# Designing a minibinder for ribosomal protein bS18B

The target is small ribosomal subunit protein bS18B from Roseiflexus sp.

Target sequence: MTEDQARRSGGVGRRRFGARRKVCMFCADQIRVVDYKDVKRLQRCMSERGKILPRRRTGVCARHQRSLTVAIKRARHMALLPFVAAHIRS

Starting binder sequence: SRRLRRRYRRQYRRVLRHKRQGRRDFRENRREFLEEVAEERRQRGGEGQEEEDEENAEALRAMREIFQEDQRAYRRILRRLRRQIAAQ

The predicted pose of the binder on its target:
Amino acid sequence: MTEDQARRSGGVGRRRFGARRKVCMFCADQIRVVDYKDVKRLQRCMSERGKILPRRRTGVCARHQRSLTVAIKRARHMALLPFVAAHIRS
Amino acid sequence: SRRLRRRYRRQYRRVLRHKRQGRRDFRENRREFLEEVAEERRQRGGEGQEEEDEENAEALRAMREIFQEDQRAYRRILRRLRRQIAAQ
């Protein structure tokens, strides 16, 4: 994908939140594969209920979003992150 | 008591809404995932496909497994609430 095509595909200005462009945090840190043990980073990409946030909210690129999904599944399996049921109390 | 039964019924309806929304979210997320994969394949003309296909398949499996785990959890909670309502 060329930079122009990527900009056209993901660059609809009407959906910007705030005044700045979002940058993929994993690309910025030169991370190739999202680490399931890095719970703080994973949690930044998740809602309070434990749902994976959409890319438009986080700025994560498509490739890293796919790696992130796998990492979150692994982290839940290893009990590093809660399942969705943990947030439905009361 | 009637007060406690009404409270459990409210919780039941709330959990059911979350479960239904989770199914809609999964369907939308899966559609978007497949569209992104298709666009990437058009860009690359199919070269390097085997490694990419395996990574994409793993991610799709993870997405589905997360969804299924969440749905099972919602079903367990709904069963518990039904029993609590019936016990009032």

All structures and effects on binding described here are computed, not measured.

## Contacts near the target's C-terminus

Would a binder with H18A, E39M and I77M bind the target better or worse than the starting design?

Worse, by prediction. Binder H18 originally rests against target R49 and I88, and binder I77 against target A85, while E39 has no regular partner. Alanine would give up most of the histidine's contact surface, but the candidate cannot be placed reliably on the target, so the cause is uncertain. The starting sequence remains the working design.

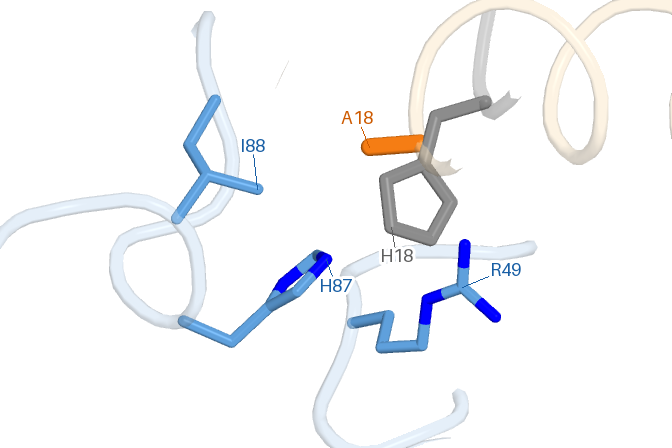
Binder mutation H18A, with the old side chain in gray, the new one in orange, and target R49, H87 and I88 in blue. Dashes in these pictures mark polar contacts in a single prediction; only those that persist from model to model count as bonds in the text.

## Where the binder's two helices meet the target

What happens to binding if we go with R14E, G22S, E36G and I66M?

It is predicted to improve greatly. On the binder's second helix, I66 touches only target K73, whereas M66 lies against target I72, K73 and R76. Methionine is longer and more flexible, which may let it reach both the isoleucine and the hydrocarbon stems of the two basic residues.

On the first helix, E36G gives up a salt bridge to target R55, and positions 14 and 22 make no lasting contact. Other salt bridges rearrange, with binder E28 gaining one to target K51 and binder E58 losing one to target R74. M66 offers the most direct explanation, though its effect is not isolated. All four mutations enter the working design.

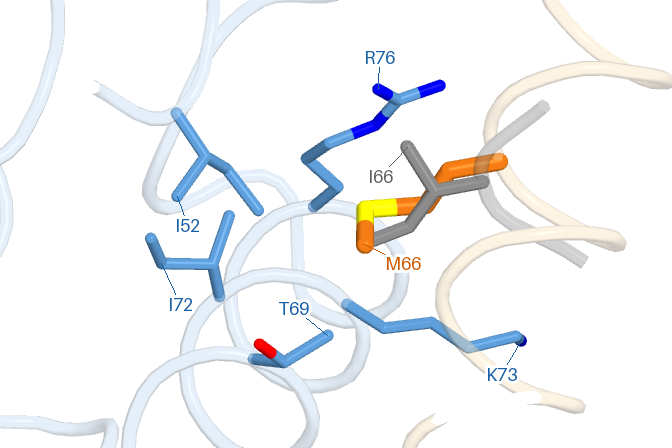
I66M beside target I52, T69, I72, K73 and R76.

If E28W, E32D and E65Q were made, would you call the result a stronger or weaker binder?

Weaker, as modelled. Binder E28 forms salt bridges with target K51 and R56, which tryptophan exchanges for contact with target P54. Binder Q65 hydrogen-bonds to target K73 but cannot keep the salt bridge, while D32 retains most of the glutamate's interactions. Removing two negative charges from such a basic surface is a plausible cause, and the mutations are dropped.

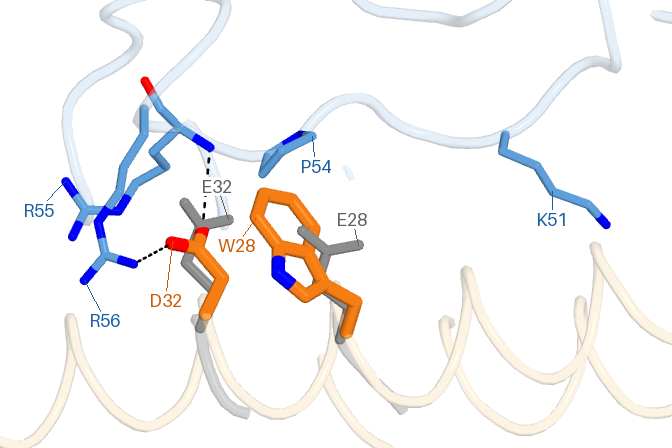
E32D and E28W with target K51, P54, R55 and R56.

Would the N29A, F33Y and A62L candidate bind better or worse than the working design?

Far worse, by prediction. Binder A62 sits against target V70 and K73; leucine meets target T69 and K73 instead, and the binder shifts. N29A removes a hydrogen bond to the backbone of target I52, and the ring at binder position 33 leaves target R66 for P54, R55 and Q65. Leucine may be too bulky for the alanine's place, although any of the three could contribute. None is kept.

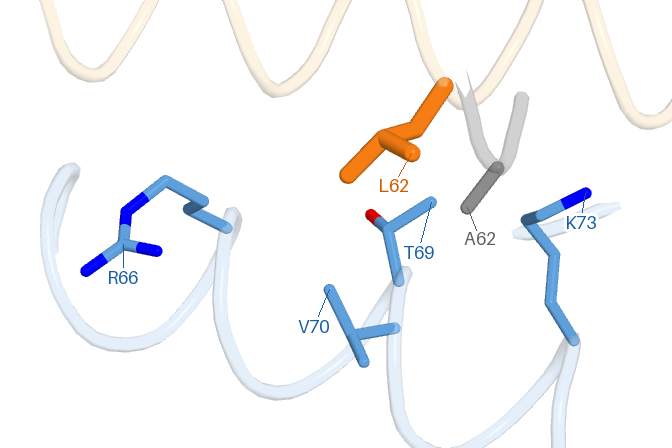
A62L among target R66, T69, V70 and K73.

## The rim of the interface and target R66

What happens to binding with R27Q, Q43E, E52V and R72Q?

Very little; predicted binding is roughly unchanged. Binder E52 loses its salt bridge to target R66, which valine only grazes, and the other three positions have no steady partner. Binder E40 and E55 also pair with that arginine, so a third acid may be dispensable. The working design stays as it is.

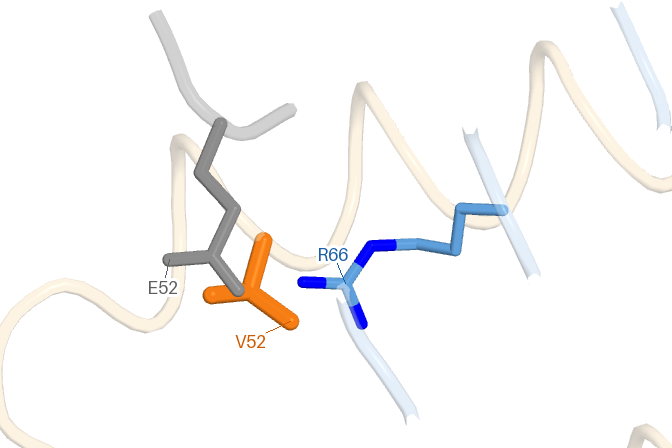
E52V next to target R66.

Would R9Q, Q43E, D53N and A73G make a stronger or weaker binder?

Neither; the computed result is comparable to before. None of the original residues holds a contact with the target, and the new G73 merely brushes target A85. Binder E69 gains a hydrogen bond to target H77 without evident benefit, and the candidate is set aside.

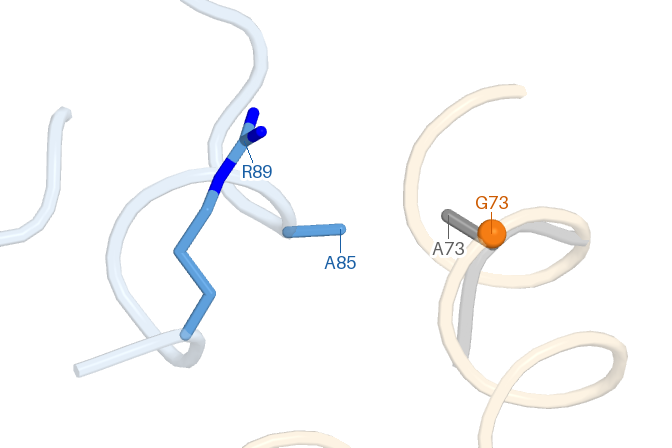
A73G near target A85 and R89.

Would a candidate with N29Q, E55L and I77E bind better or worse than the working design?

Neither; it is predicted to bind about as well. Binder Q29 leans on target I52 instead of hydrogen-bonding to its backbone, L55 lies along target R66 without the former salt bridge, and E77 makes firmer contact with target I88. Elsewhere, binder E40 gains a salt bridge to target R63 as binder E28 loses one to target K51. Gains and losses may cancel, and nothing is carried forward.

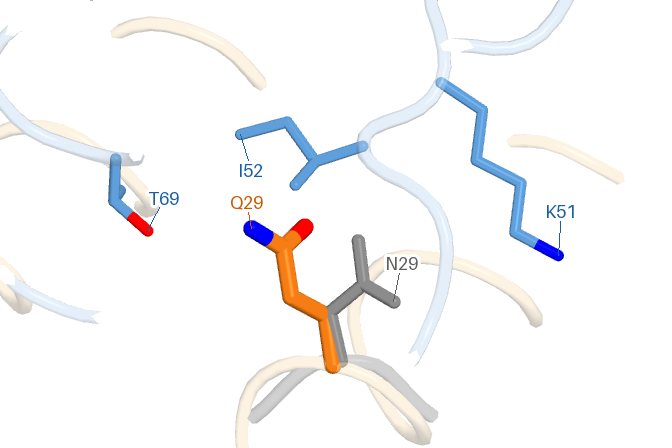
N29Q with target K51, I52 and T69.

What happens to binding if we choose E52V, D53N, E54A and R72Q?

It improves slightly in the prediction. Binder position 52 again gives up its salt bridge to target R66, the other three stay clear of the target, and binder Q21 picks up contact with target R49. Only E54A has not already appeared in a neutral candidate, but the combination is also new, and the contacts do not clearly explain the gain. All four join the working design.

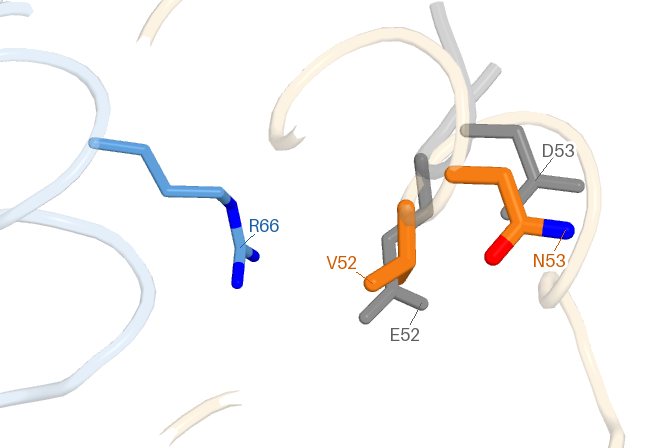
E52V and D53N near target R66.

If E55Y, E58H and I77W were made, would the binder be stronger or weaker?

Much weaker, as modelled. Binder Y55 replaces the salt bridge to target R66 with packing against R66 and S67 and a hydrogen bond to the serine. Binder H58 still touches target V70, and W77 reaches target I88. Meanwhile binder H18 loses target I88, and binder Q21 and D25 lose interactions with target R49. The new rings may win local contacts at the expense of the first helix's fit. They are not retained.

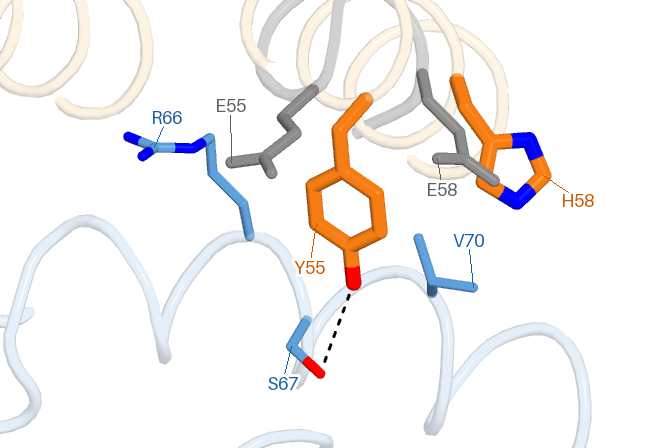
E55Y and E58H facing target R66, S67 and V70.

## The target's central helix and neighboring loops

Would the H18Q, N29G, E32N and A59L candidate bind better or worse than the working design?

Worse, by prediction. The binder adopts a different pose, with L59 against target R66 and V70 where alanine meets R66 and T69. All three mutated first-helix positions lose their partners: target I88 for position 18, target K51 for 29, and target P54 and R56 for 32. Added bulk on one helix and a looser hold by the other could both move the binder. The working design stands.

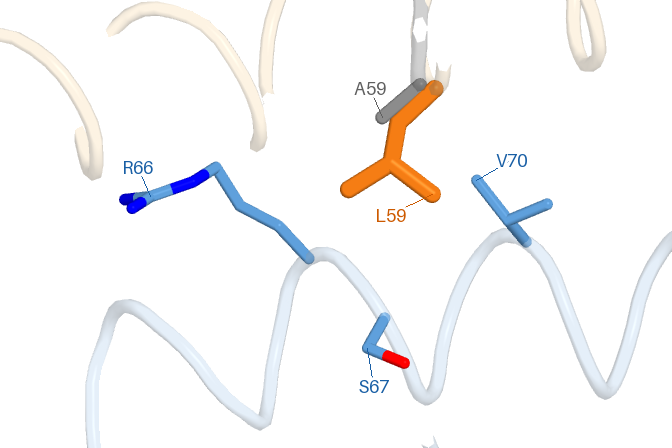
A59L with target R66, S67 and V70, the old binder overlaid on the new pose.

What happens to binding with S22G, N29S, A62L and M66L?

It is expected to get much weaker. No dependable bound arrangement emerges, so only the old contacts offer clues. Binder S22 has no steady partner and N29 touches target K51, while binder A62 and M66 together cover target V70, I72, K73 and R76. Two branched leucines may fit that patch poorly, and the candidate is discarded.

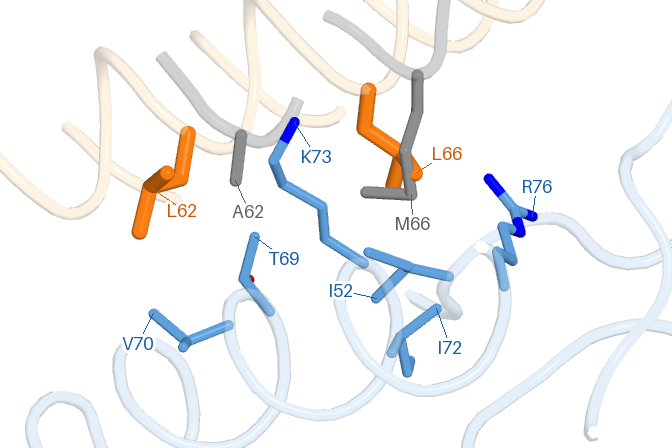
M66L and A62L beside target I52, T69, V70, I72, K73 and R76.

With R27Q, V37A and A73G, would you call the binder stronger or weaker?

Slightly stronger, as computed. Binder positions 27 and 37 make no regular target contact before or after, and A73G removes only a glancing touch on target V84. Elsewhere, binder E40 now meets the target's A62, and binder M63 meets target T69. The helices may settle a little differently, but no direct contact explains the gain. All three mutations pass into the working design.

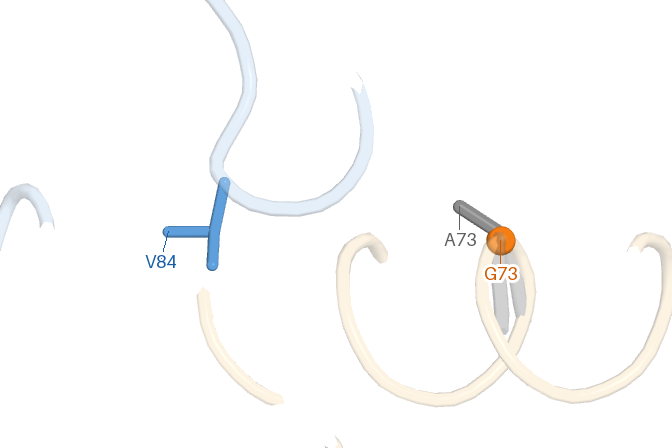
A73G next to target V84.

Would a candidate with N29F, V52E, E55L and A59L bind better or worse than this working design?

Far worse, by prediction. The binder sits in another pose: position 29 moves from target K51 to V70, position 55 trades its salt bridge with target R66 for contact with target V33, and position 59 moves from target R66 and T69 to S67 and V70. Binder E52 does pair with target R63. Since E55L has appeared in a neutral candidate and A59L in another displaced one, crowding at 59 is a reasonable suspect. Nothing is kept.

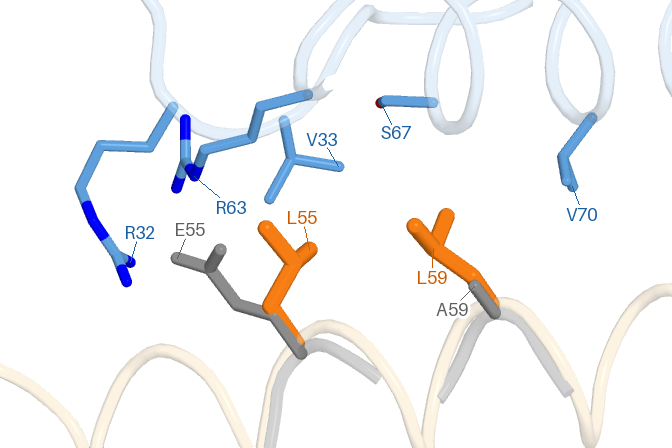
A59L and E55L with target R32, V33, R63, S67 and V70, the old binder superposed on the new pose.

What happens to binding if we go with N29Y, M63Y, E69W and D70Q?

Nothing much, according to the prediction. Both tyrosines lie against target I52, and binder Y29 hydrogen-bonds to target Q65 and T69. Binder E69 and D70 surrender their salt bridges to target R76, and E69 its bridge to target K73. In exchange, W69 contacts target H77 and F83, and Q70 hydrogen-bonds to the backbone of target F83. New packing and hydrogen bonds seem to offset the lost charge pairs, and the working design is unchanged.

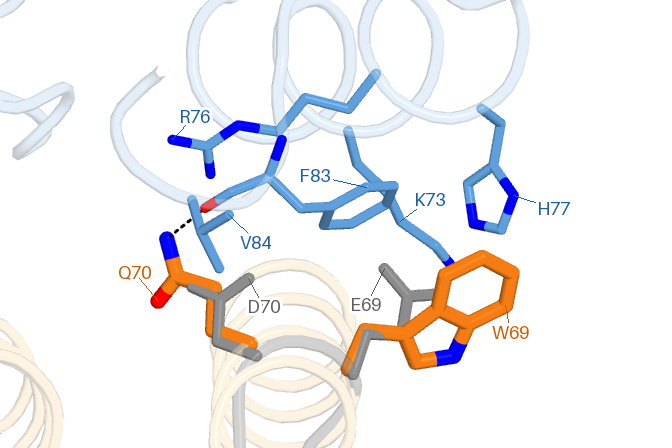
D70Q and E69W among target K73, R76, H77, F83 and V84.

If N29Q, E32M and D70A were made, would the result be a stronger or weaker binder?

Much weaker, as modelled. The mutations remove two acids, binder E32 paired with target R56 and binder D70 paired with target R76, and the candidate has no trustworthy placement. N29Q has been tolerated in other company, which points toward the acids. Unlike glutamine at 70, alanine has no side chain able to offer a hydrogen bond in return. The candidate goes no further.

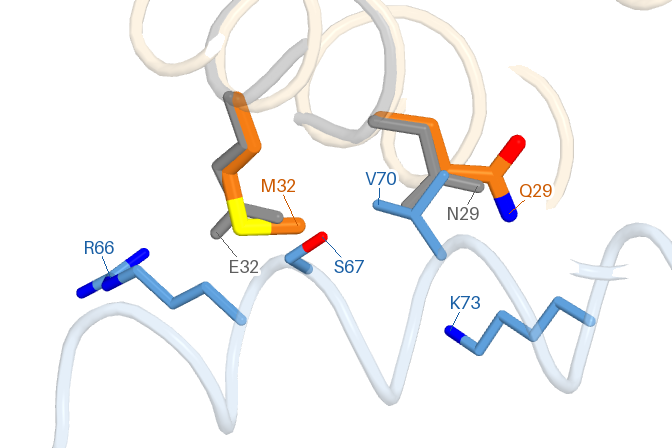
E32M and N29Q with target R66, S67, V70 and K73, the old binder overlaid on the new pose.

Would the G36E, N53D and A62L candidate bind better or worse than the working design?

Far worse, by prediction, and its position on the target is unresolved. G36E and N53D restore starting residues at sites that currently make little or no contact. A62L again puts a larger side chain where alanine meets target V70 and K73. That recurring pattern suggests limited room, although losing the glycine at 36 may also matter. The mutations are dropped.

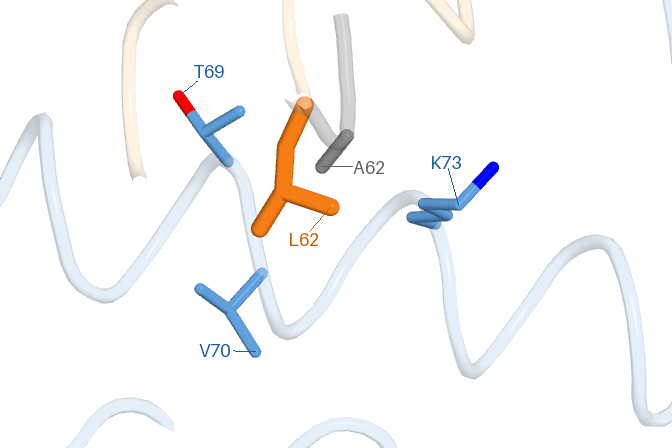
A62L against target T69, V70 and K73.

What happens to binding with F33E, A59V, M66Q and E69D?

It is predicted to weaken sharply, with no reliable complex to inspect. Binder F33 and A59 normally rest on target R66, M66 on target I72, K73 and R76, and E69 pairs with the last two. Making two nonpolar residues polar, enlarging the alanine and shortening the acid could each disturb that fit. The working design is retained.

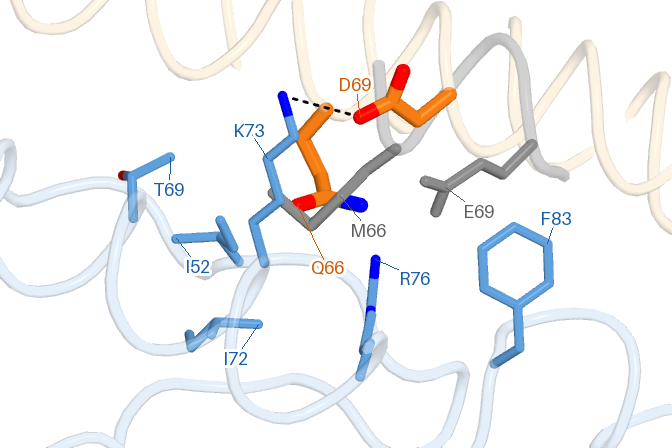
M66Q and E69D with target I52, T69, I72, K73, R76 and F83.

Would R9Q, F26Y, N56T and M66I give a stronger or weaker binder?

Much weaker, as computed. Back as isoleucine, binder position 66 keeps target K73 but loses I72 and R76, mirroring the earlier gain with methionine. Binder T56 also largely withdraws from target R66, and binder E28 and N29 lose interactions with target K51. Positions 9 and 26 stay off the interface. The result supports a role for methionine's reach without separating it from the other mutations, and none is adopted.

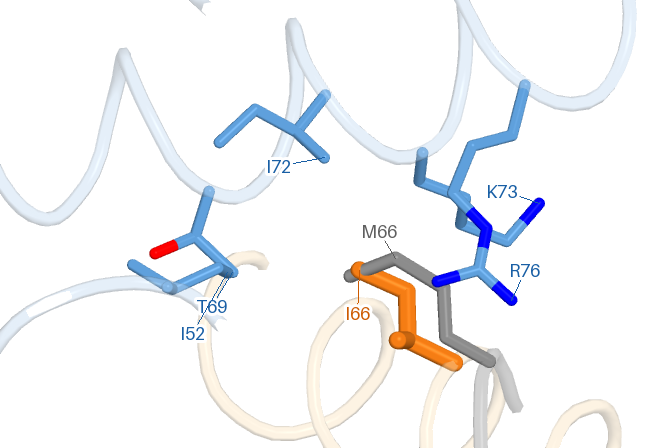
M66I beside target I52, T69, I72, K73 and R76.

Would a candidate with E40W, E58F and A62D bind better or worse than the working design?

Far worse, by prediction, and it cannot be positioned with any certainty. E40W removes a salt bridge to target R66, E58F puts a large ring at a site facing target V70, and A62D brings a charge into the close contact with target V70 and K73. Even on a basic target, an acid is probably costly where it would be shielded from water. The candidate is set aside.

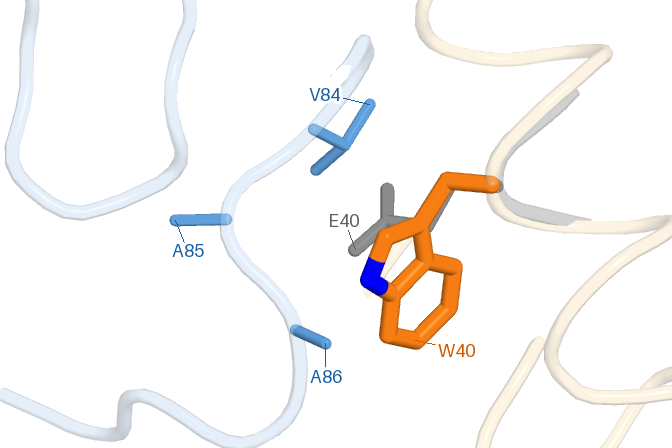
E40W with target V84, A85 and A86, the old binder superposed on the new pose.

## The interface as a whole

The best design carries R14E, G22S, R27Q, E36G, V37A, E52V, D53N, E54A, I66M, R72Q and A73G. It is predicted to bind far better than the starting design, with a confidently modelled interface.

Its sequence: SRRLRRRYRRQYREVLRHKRQSRRDFQENRREFLEGAAEERRQRGGEGQEEVNAENAEALRAMREMFQEDQQGYRRILRRLRRQIAAQ

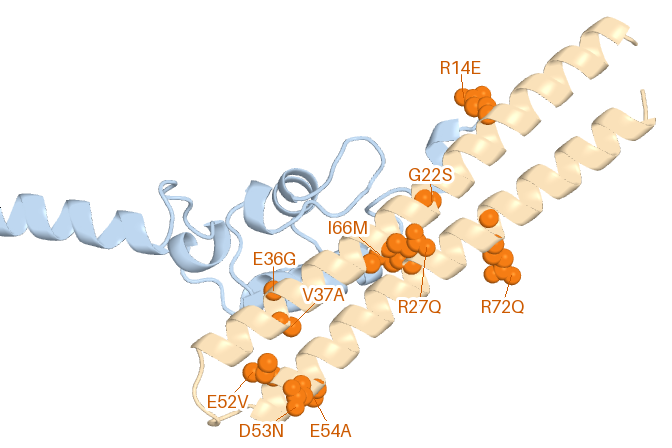
The final complex, with the target in pale blue, the binder in pale orange, and side chains that differ from the start as orange spheres.

What does this target want from a binder? Because the mutations come in groups, each preference is an inference. At the center, the predictions favor a long, flexible, nonpolar methionine at binder position 66, reaching target I72, K73 and R76. They also favor alanines at 59 and 62, small enough to let the second helix lie close to target R66, T69, V70 and K73.

Around that center, they favor acids facing the target's basic residues. Binder D25, E28 and E32 pair with target R49, K51 and R56; binder E40 and E55 with target R66; and binder E65, E69 and D70 with target K73 and R76. Binder F33 adds packing on target R66, while binder V15, H18 and Y74 gather around target I88. The acid at 52 appears dispensable, and those at 55, 69 and 70 can be exchanged in some combinations that supply other contacts.

The predictions argue against larger side chains at binder positions 59 and 62, against replacing M66, and against removing the acids at 28 and 32. They show no net gain from adding aromatic bulk, even when it creates new contacts.